# Substitutions in a nanobody facing a PemK/MazF family toxin

The starting design is a nanobody (VHH) that sits against a type II toxin-antitoxin system PemK/MazF family toxin from Planctomycetota, mainly through CDR3. Every structure and binding outcome here is computed; none is measured.

Target: MPSTTTCKTGDVVLVRFPFTDLTTHKRRPVLVVSPNEFSARHGDIVIVPLTSRAQGREFQLDKWREAGLINPTWLKALIATVAESLVEKRLGSLHPKDEGKVASVLGTLIEAKFIG

Starting design: EVQLQASGGGLVQAGGSLRLSCAASGRTISEDSNAWFRQAPGKEREFVTAIRGGSGYTSYTDSVKGRFTISRDNAKNTVYLEMNSLKPEDTAVYYCATSDEGWWTDTVEEDDFDYWGQGTQVTVSS

Numbering is sequential along each chain, and residues belong to the binder unless marked as the target's.

Acidic D100, E101, E109, D111, D112 and D114 form salt bridges across a basic patch made of target R16, K26, R27 and R28. W104 nestles among target L14, P29, T51, S52, L69 and N71, while R52 in CDR2 hydrogen-bonds to target N71. This is the first working design.

## I29S + T105D

Q: How does the mutant I29S + T105D compare with the start?

A: Predicted binding is improved, and this becomes the working design. T105 only grazed the target, whereas D105 forms salt bridges with target R27 and K89. S29 in CDR1 merely brushes target R53, so the added charge pairing is the likelier cause.

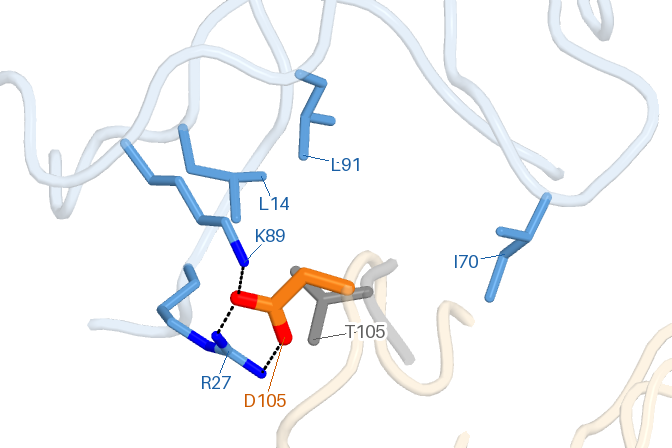
T105D near target R27 and K89, with the old side chain gray, the new one orange and target residues blue. Dashes in these pictures mark polar contacts in a single prediction; the text goes by what most predictions agree on, which may be fewer bonds.

## D100L + D114T

Q: What does D100L + D114T do?

A: It greatly reduces predicted binding. Both aspartates paired with target K26. L100 lies against target R53 and T114 hydrogen-bonds to the lysine, but neutral side chains probably cannot replace those salt bridges.

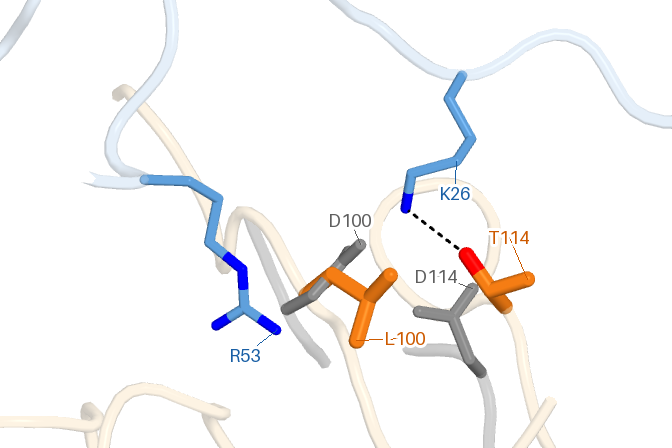
D100L + D114T with target K26 and R53.

## W103S + E109D

Q: How does W103S + E109D fare?

A: Predicted binding falls sharply. The shorter D109 still pairs with target R16 and R27. S103 makes a backbone hydrogen bond to target N71 but loses the tryptophan's contact with target I70, a nonpolar surface that may need covering.

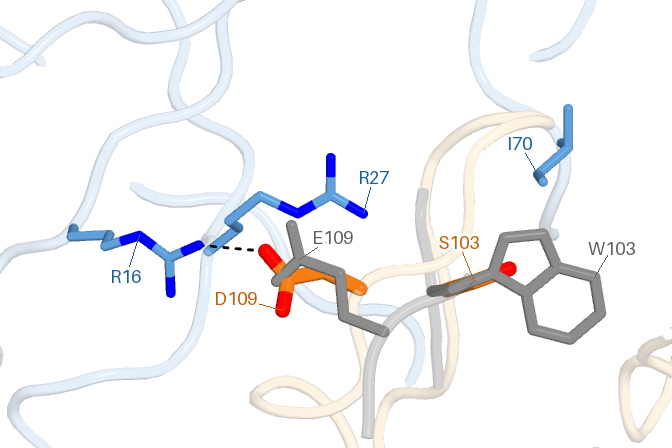
W103S + E109D with target R16, R27 and I70.

## D111N + D114L

Q: What follows from D111N + D114L?

A: A large reduction in predicted binding. Position 111 is marginal before and after. L114 rests against target T24 and gives up the salt bridge to target K26, again suggesting that this lysine needs an acidic partner.

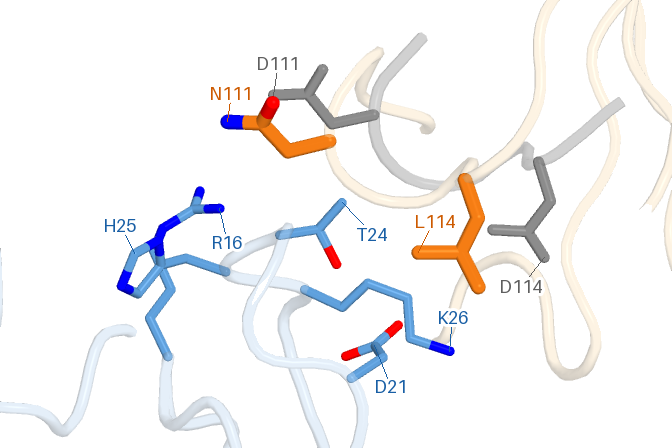
D111N + D114L near target T24, H25 and K26.

## E31D + W104Q + D112G

Q: What happens with E31D + W104Q + D112G?

A: Predicted binding is severely reduced, and the mutant cannot be placed reliably. E31 had touched target R53, and D112 had paired with target R27. Swapping the well-seated W104 ring for a smaller, polar glutamine is a plausible cause, though not an isolated one.

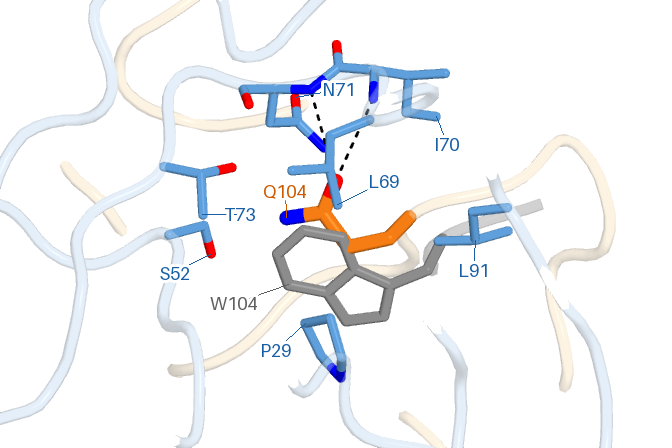
W104Q near target P29, S52 and L69.

## D105E + D112K

Q: What is the effect of D105E + D112K?

A: Predicted binding drops steeply, leaving no dependable pose. Both aspartates paired with target R27, and D105 also with target K89. Lysine may be repelled by this basic patch, or the longer glutamate may fit poorly.

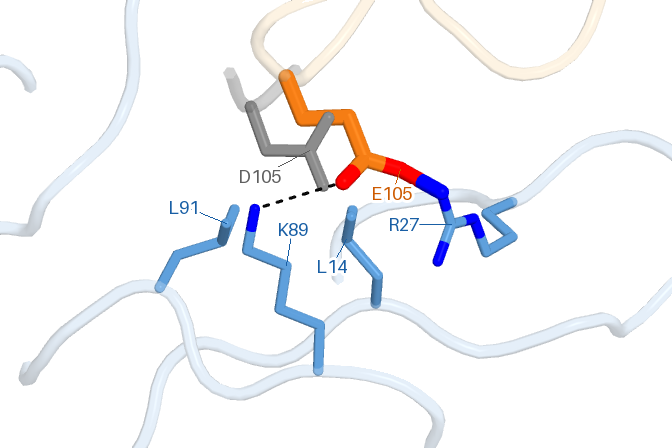
D105E near target R27 and K89.

## S55T + T107N

Q: Where does S55T + T107N leave the design?

A: With improved predicted binding, so both substitutions are carried forward. Position 55 in CDR2 loses its hydrogen bond to target N71, and 107 keeps its backbone bond to target R27. Neither explains the gain directly, although W103 and W104 both pick up contact with target N71.

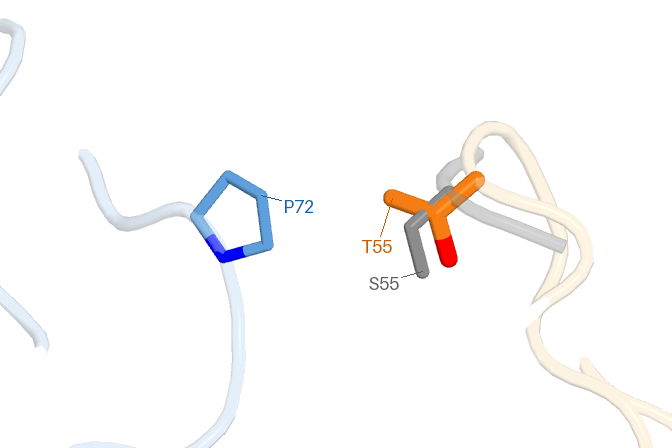
S55T near target P72, with the old binder laid onto the new pose.

## E31D + D32V + D114Q

Q: How does E31D + D32V + D114Q compare?

A: Predicted binding is much reduced. D31 makes no lasting contact, and V32 forfeits a salt bridge to target R53. Q114 still touches target K26, but both position 114 and D100 stop pairing with it. Lost charge complementarity is the likely cost.

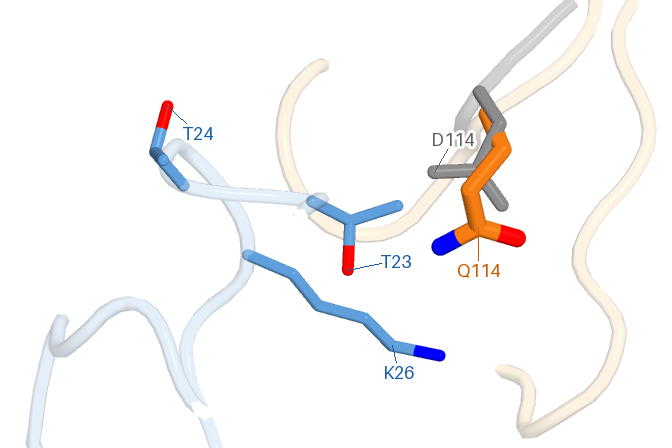
D114Q near target T24 and K26.

## R52K + E101V + E109H

Q: What comes of R52K + E101V + E109H?

A: Predicted binding is heavily reduced, with no trustworthy placement. R52 met target I70 and N71, E101 hydrogen-bonded to target T51 and S52, and E109 paired with target R16 and R27. Removing both acids probably hurts, but the substitutions cannot be judged separately.

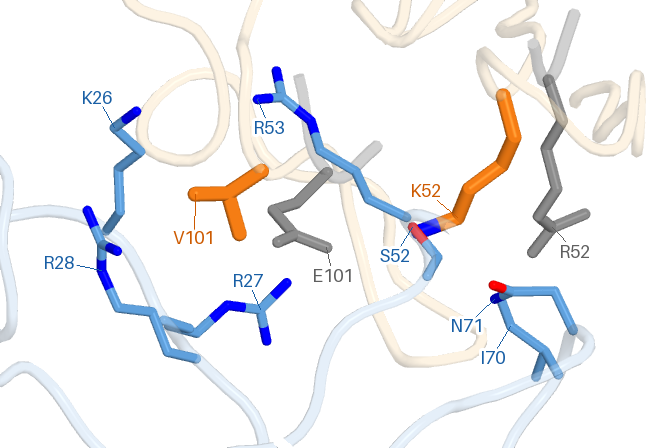
R52K + E101V near target R28, S52, I70 and N71.

## E31I + G56D + W103F

Q: What does E31I + G56D + W103F change?

A: Predicted binding improves, giving a new working design. I31 and D56 make no persistent contact. F103 lays its ring against target I70, where W103 had most recently offered a backbone bond to target N71.

CDR2 also resettles: R52 trades its hydrogen bond from target N71 to target S52, G53 bonds to target N71, and T55 reaches target W64. These gains may outweigh losses such as the salt bridge from D32 to target R53.

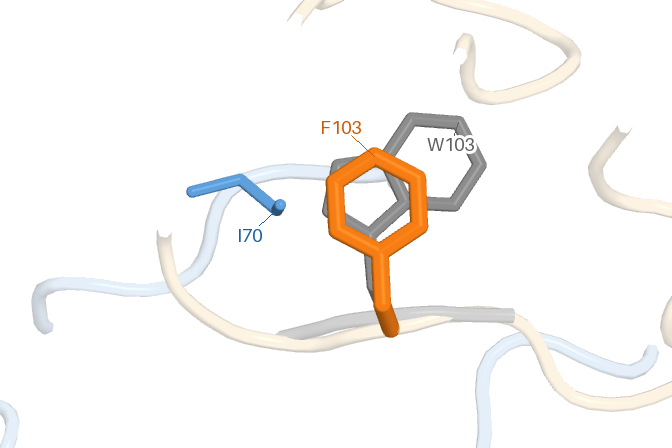
W103F beside target I70.

## R52V + N107T

Q: How does the design respond to R52V + N107T?

A: Predicted binding declines markedly. T107 preserves the backbone bond to target R27. V52 still touches target N71 but loses target S52 and I70, while G53 and T55 lose hydrogen bonds to target N71. Either substitution could be responsible.

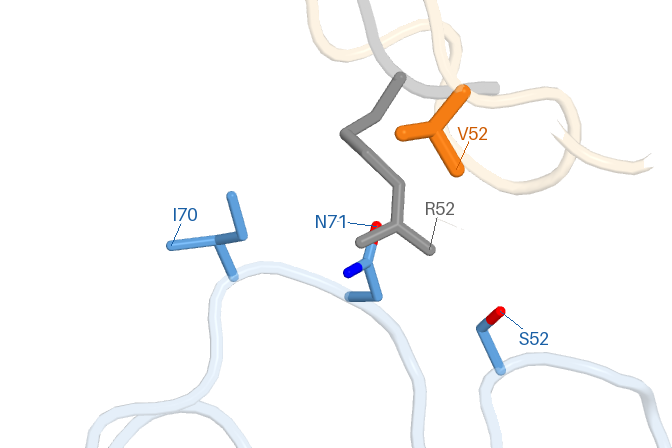
R52V with target S52, I70 and N71.

## D106N + D111S

Q: What results from D106N + D111S?

A: Predicted binding is essentially unchanged, and the working design stays. Position 106 has no stable contact either way, and S111 leans on target H25 as D111 did. Neither acid was in a salt bridge, which may explain the tolerance.

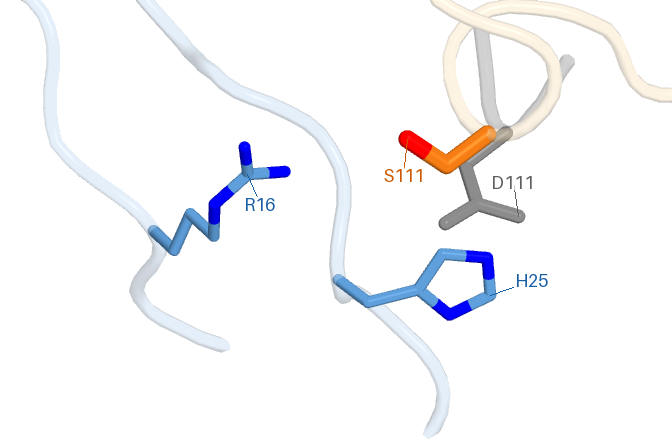
D111S near target R16 and H25.

## Y57M + D112F

Q: How does Y57M + D112F turn out?

A: Predicted binding is strongly reduced. M57 retains the tyrosine's contact with target I70, and F112 makes a backbone bond to target K26, which D112 only skimmed. CDR2 loses contacts with target S52 and W64, but other bonds appear, so the contacts do not clearly explain the drop.

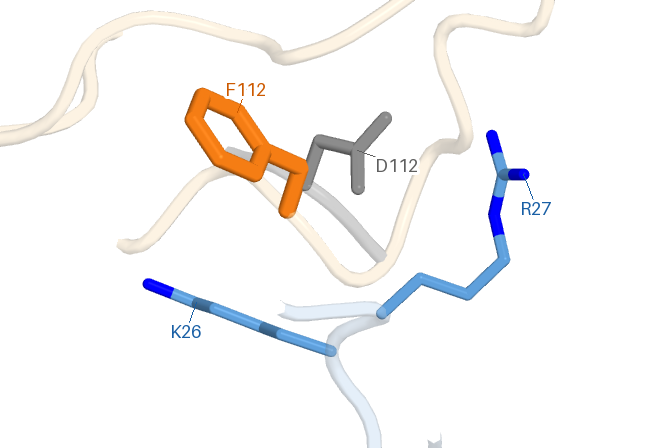
D112F beside target K26 and R27.

## N34V + R52A + D111S

Q: What happens with N34V + R52A + D111S?

A: Predicted binding stays about level, and the mutant is not adopted. Position 34 remains out of contact, S111 only brushes the target, and A52 gives up most of the arginine's interactions, while F103 and W104 gain contact with target N71.

Arginine therefore seems dispensable here. G53 and T55 lose the same bonds as in R52V + N107T, so those losses alone cannot explain that mutant's decline.

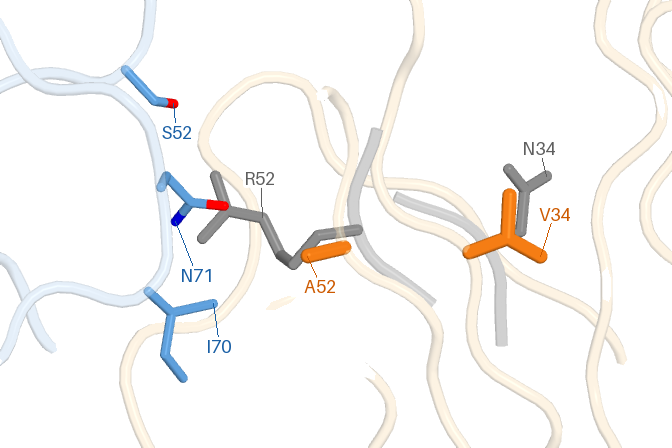
N34V + R52A with target S52, I70 and N71.

## F103E + D111Y

Q: What does F103E + D111Y do?

A: It reduces predicted binding greatly, and no credible pose emerges. Glutamate is a poor chemical match for target I70, which F103 covered. A bulky tyrosine might also crowd target H25, where D111 sat.

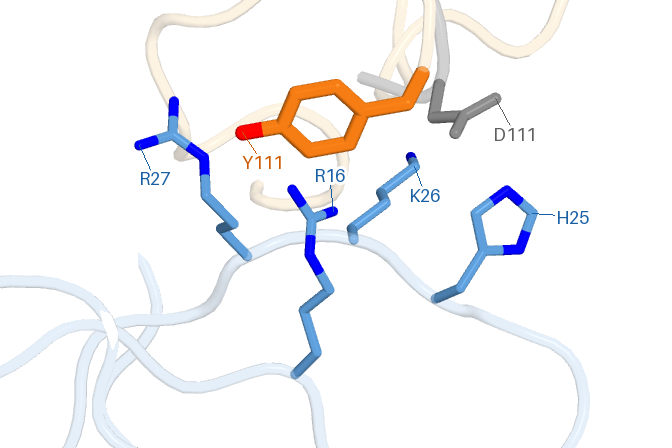
D111Y near target H25 and K26, with the mutant laid onto the earlier design's pose.

## S99W + E101Y

Q: How does S99W + E101Y fare?

A: Predicted binding suffers a large reduction. W99 presses against target K26, which serine scarcely reached. Y101 keeps contact with target S52 and R53 but cannot form the salt bridge to target R28, and E109 loses its bridge to target R27. Aromatic bulk seems a poor exchange for charge pairing.

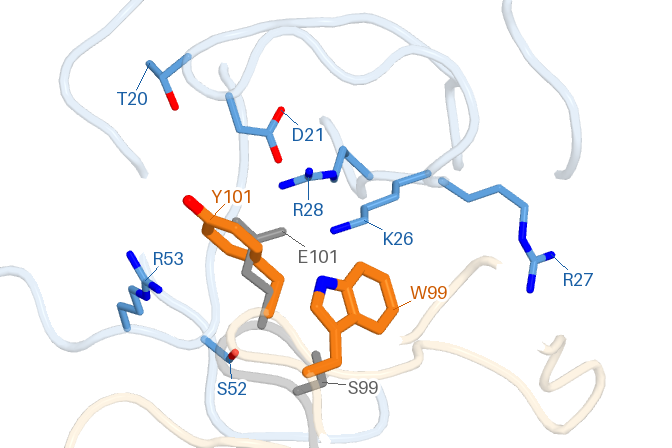
S99W + E101Y near target K26, R28, S52 and R53.

## T55R + F103Y

Q: What is the outcome of T55R + F103Y?

A: Predicted binding is reduced. Y103 still covers target I70. In the working design, T55 fits against target W64, N71 and P72 and hydrogen-bonds to target I70 and N71. R55 keeps only the contact with target W64 and brings positive charge near target R65, making it the likelier cause.

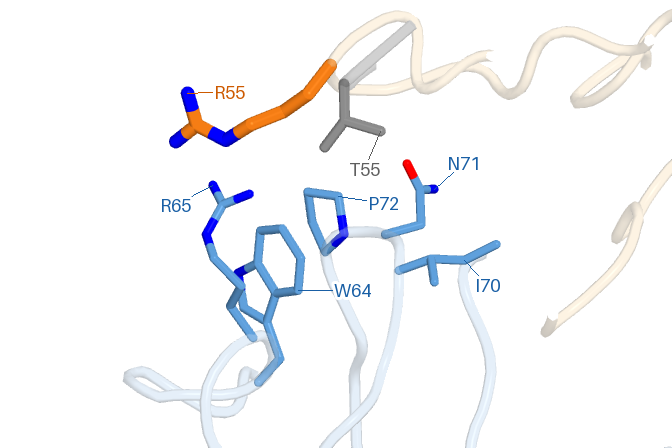
T55R near target W64, R65, N71 and P72.

## Y57H + F113M

Q: What follows from Y57H + F113M?

A: Predicted binding is far lower. H57 loses the tyrosine's contact with target I70, and R52 and G53 lose contacts with target N71. Position 113 stays off the interface, though methionine could alter the support for CDR3.

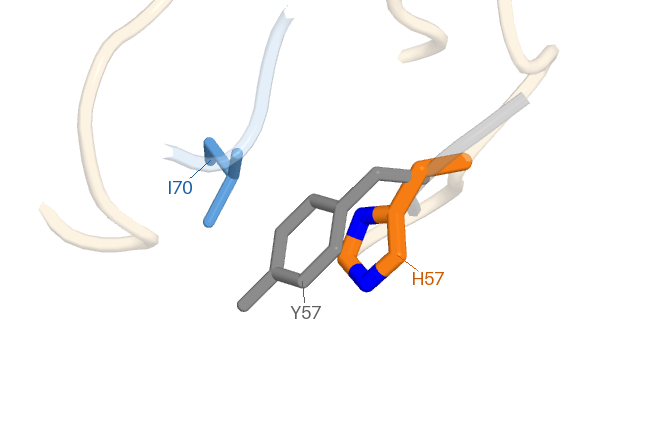
Y57H beside target I70.

## The final design

The best design overall carries I29S + E31I + S55T + G56D + W103F + T105D + T107N, and its predicted binding is greatly improved over the start, with a confidently modelled interface.

Final design: EVQLQASGGGLVQAGGSLRLSCAASGRTSSIDSNAWFRQAPGKEREFVTAIRGGTDYTSYTDSVKGRFTISRDNAKNTVYLEMNSLKPEDTAVYYCATSDEGFWDDNVEEDDFDYWGQGTQVTVSS

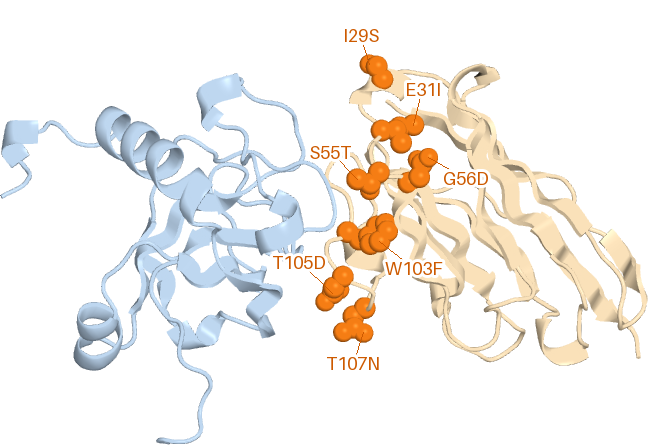
The final complex, with the target pale blue, the binder pale orange and side chains that differ from the start as orange spheres.

## What this target wants

The predictions favor an acidic CDR3 facing the basic patch: E101 for target R28, D105 for target R27 and K89, E109 for target R16 and R27, and D114 for target K26. Beside these, they favor aromatic rings, with W104 among target L14, P29 and L69, and F103 and Y57 against target I70. A compact, polar T55 suits the target loop around N71.

Positions 106 and 111 tolerate small neutral residues, and 52 can accept alanine. Because the substitutions came in groups, individual preferences remain inferences, but the predictions argue against removing paired acids, making 103 or 104 small or charged, and placing positive charge near target R27 or R65.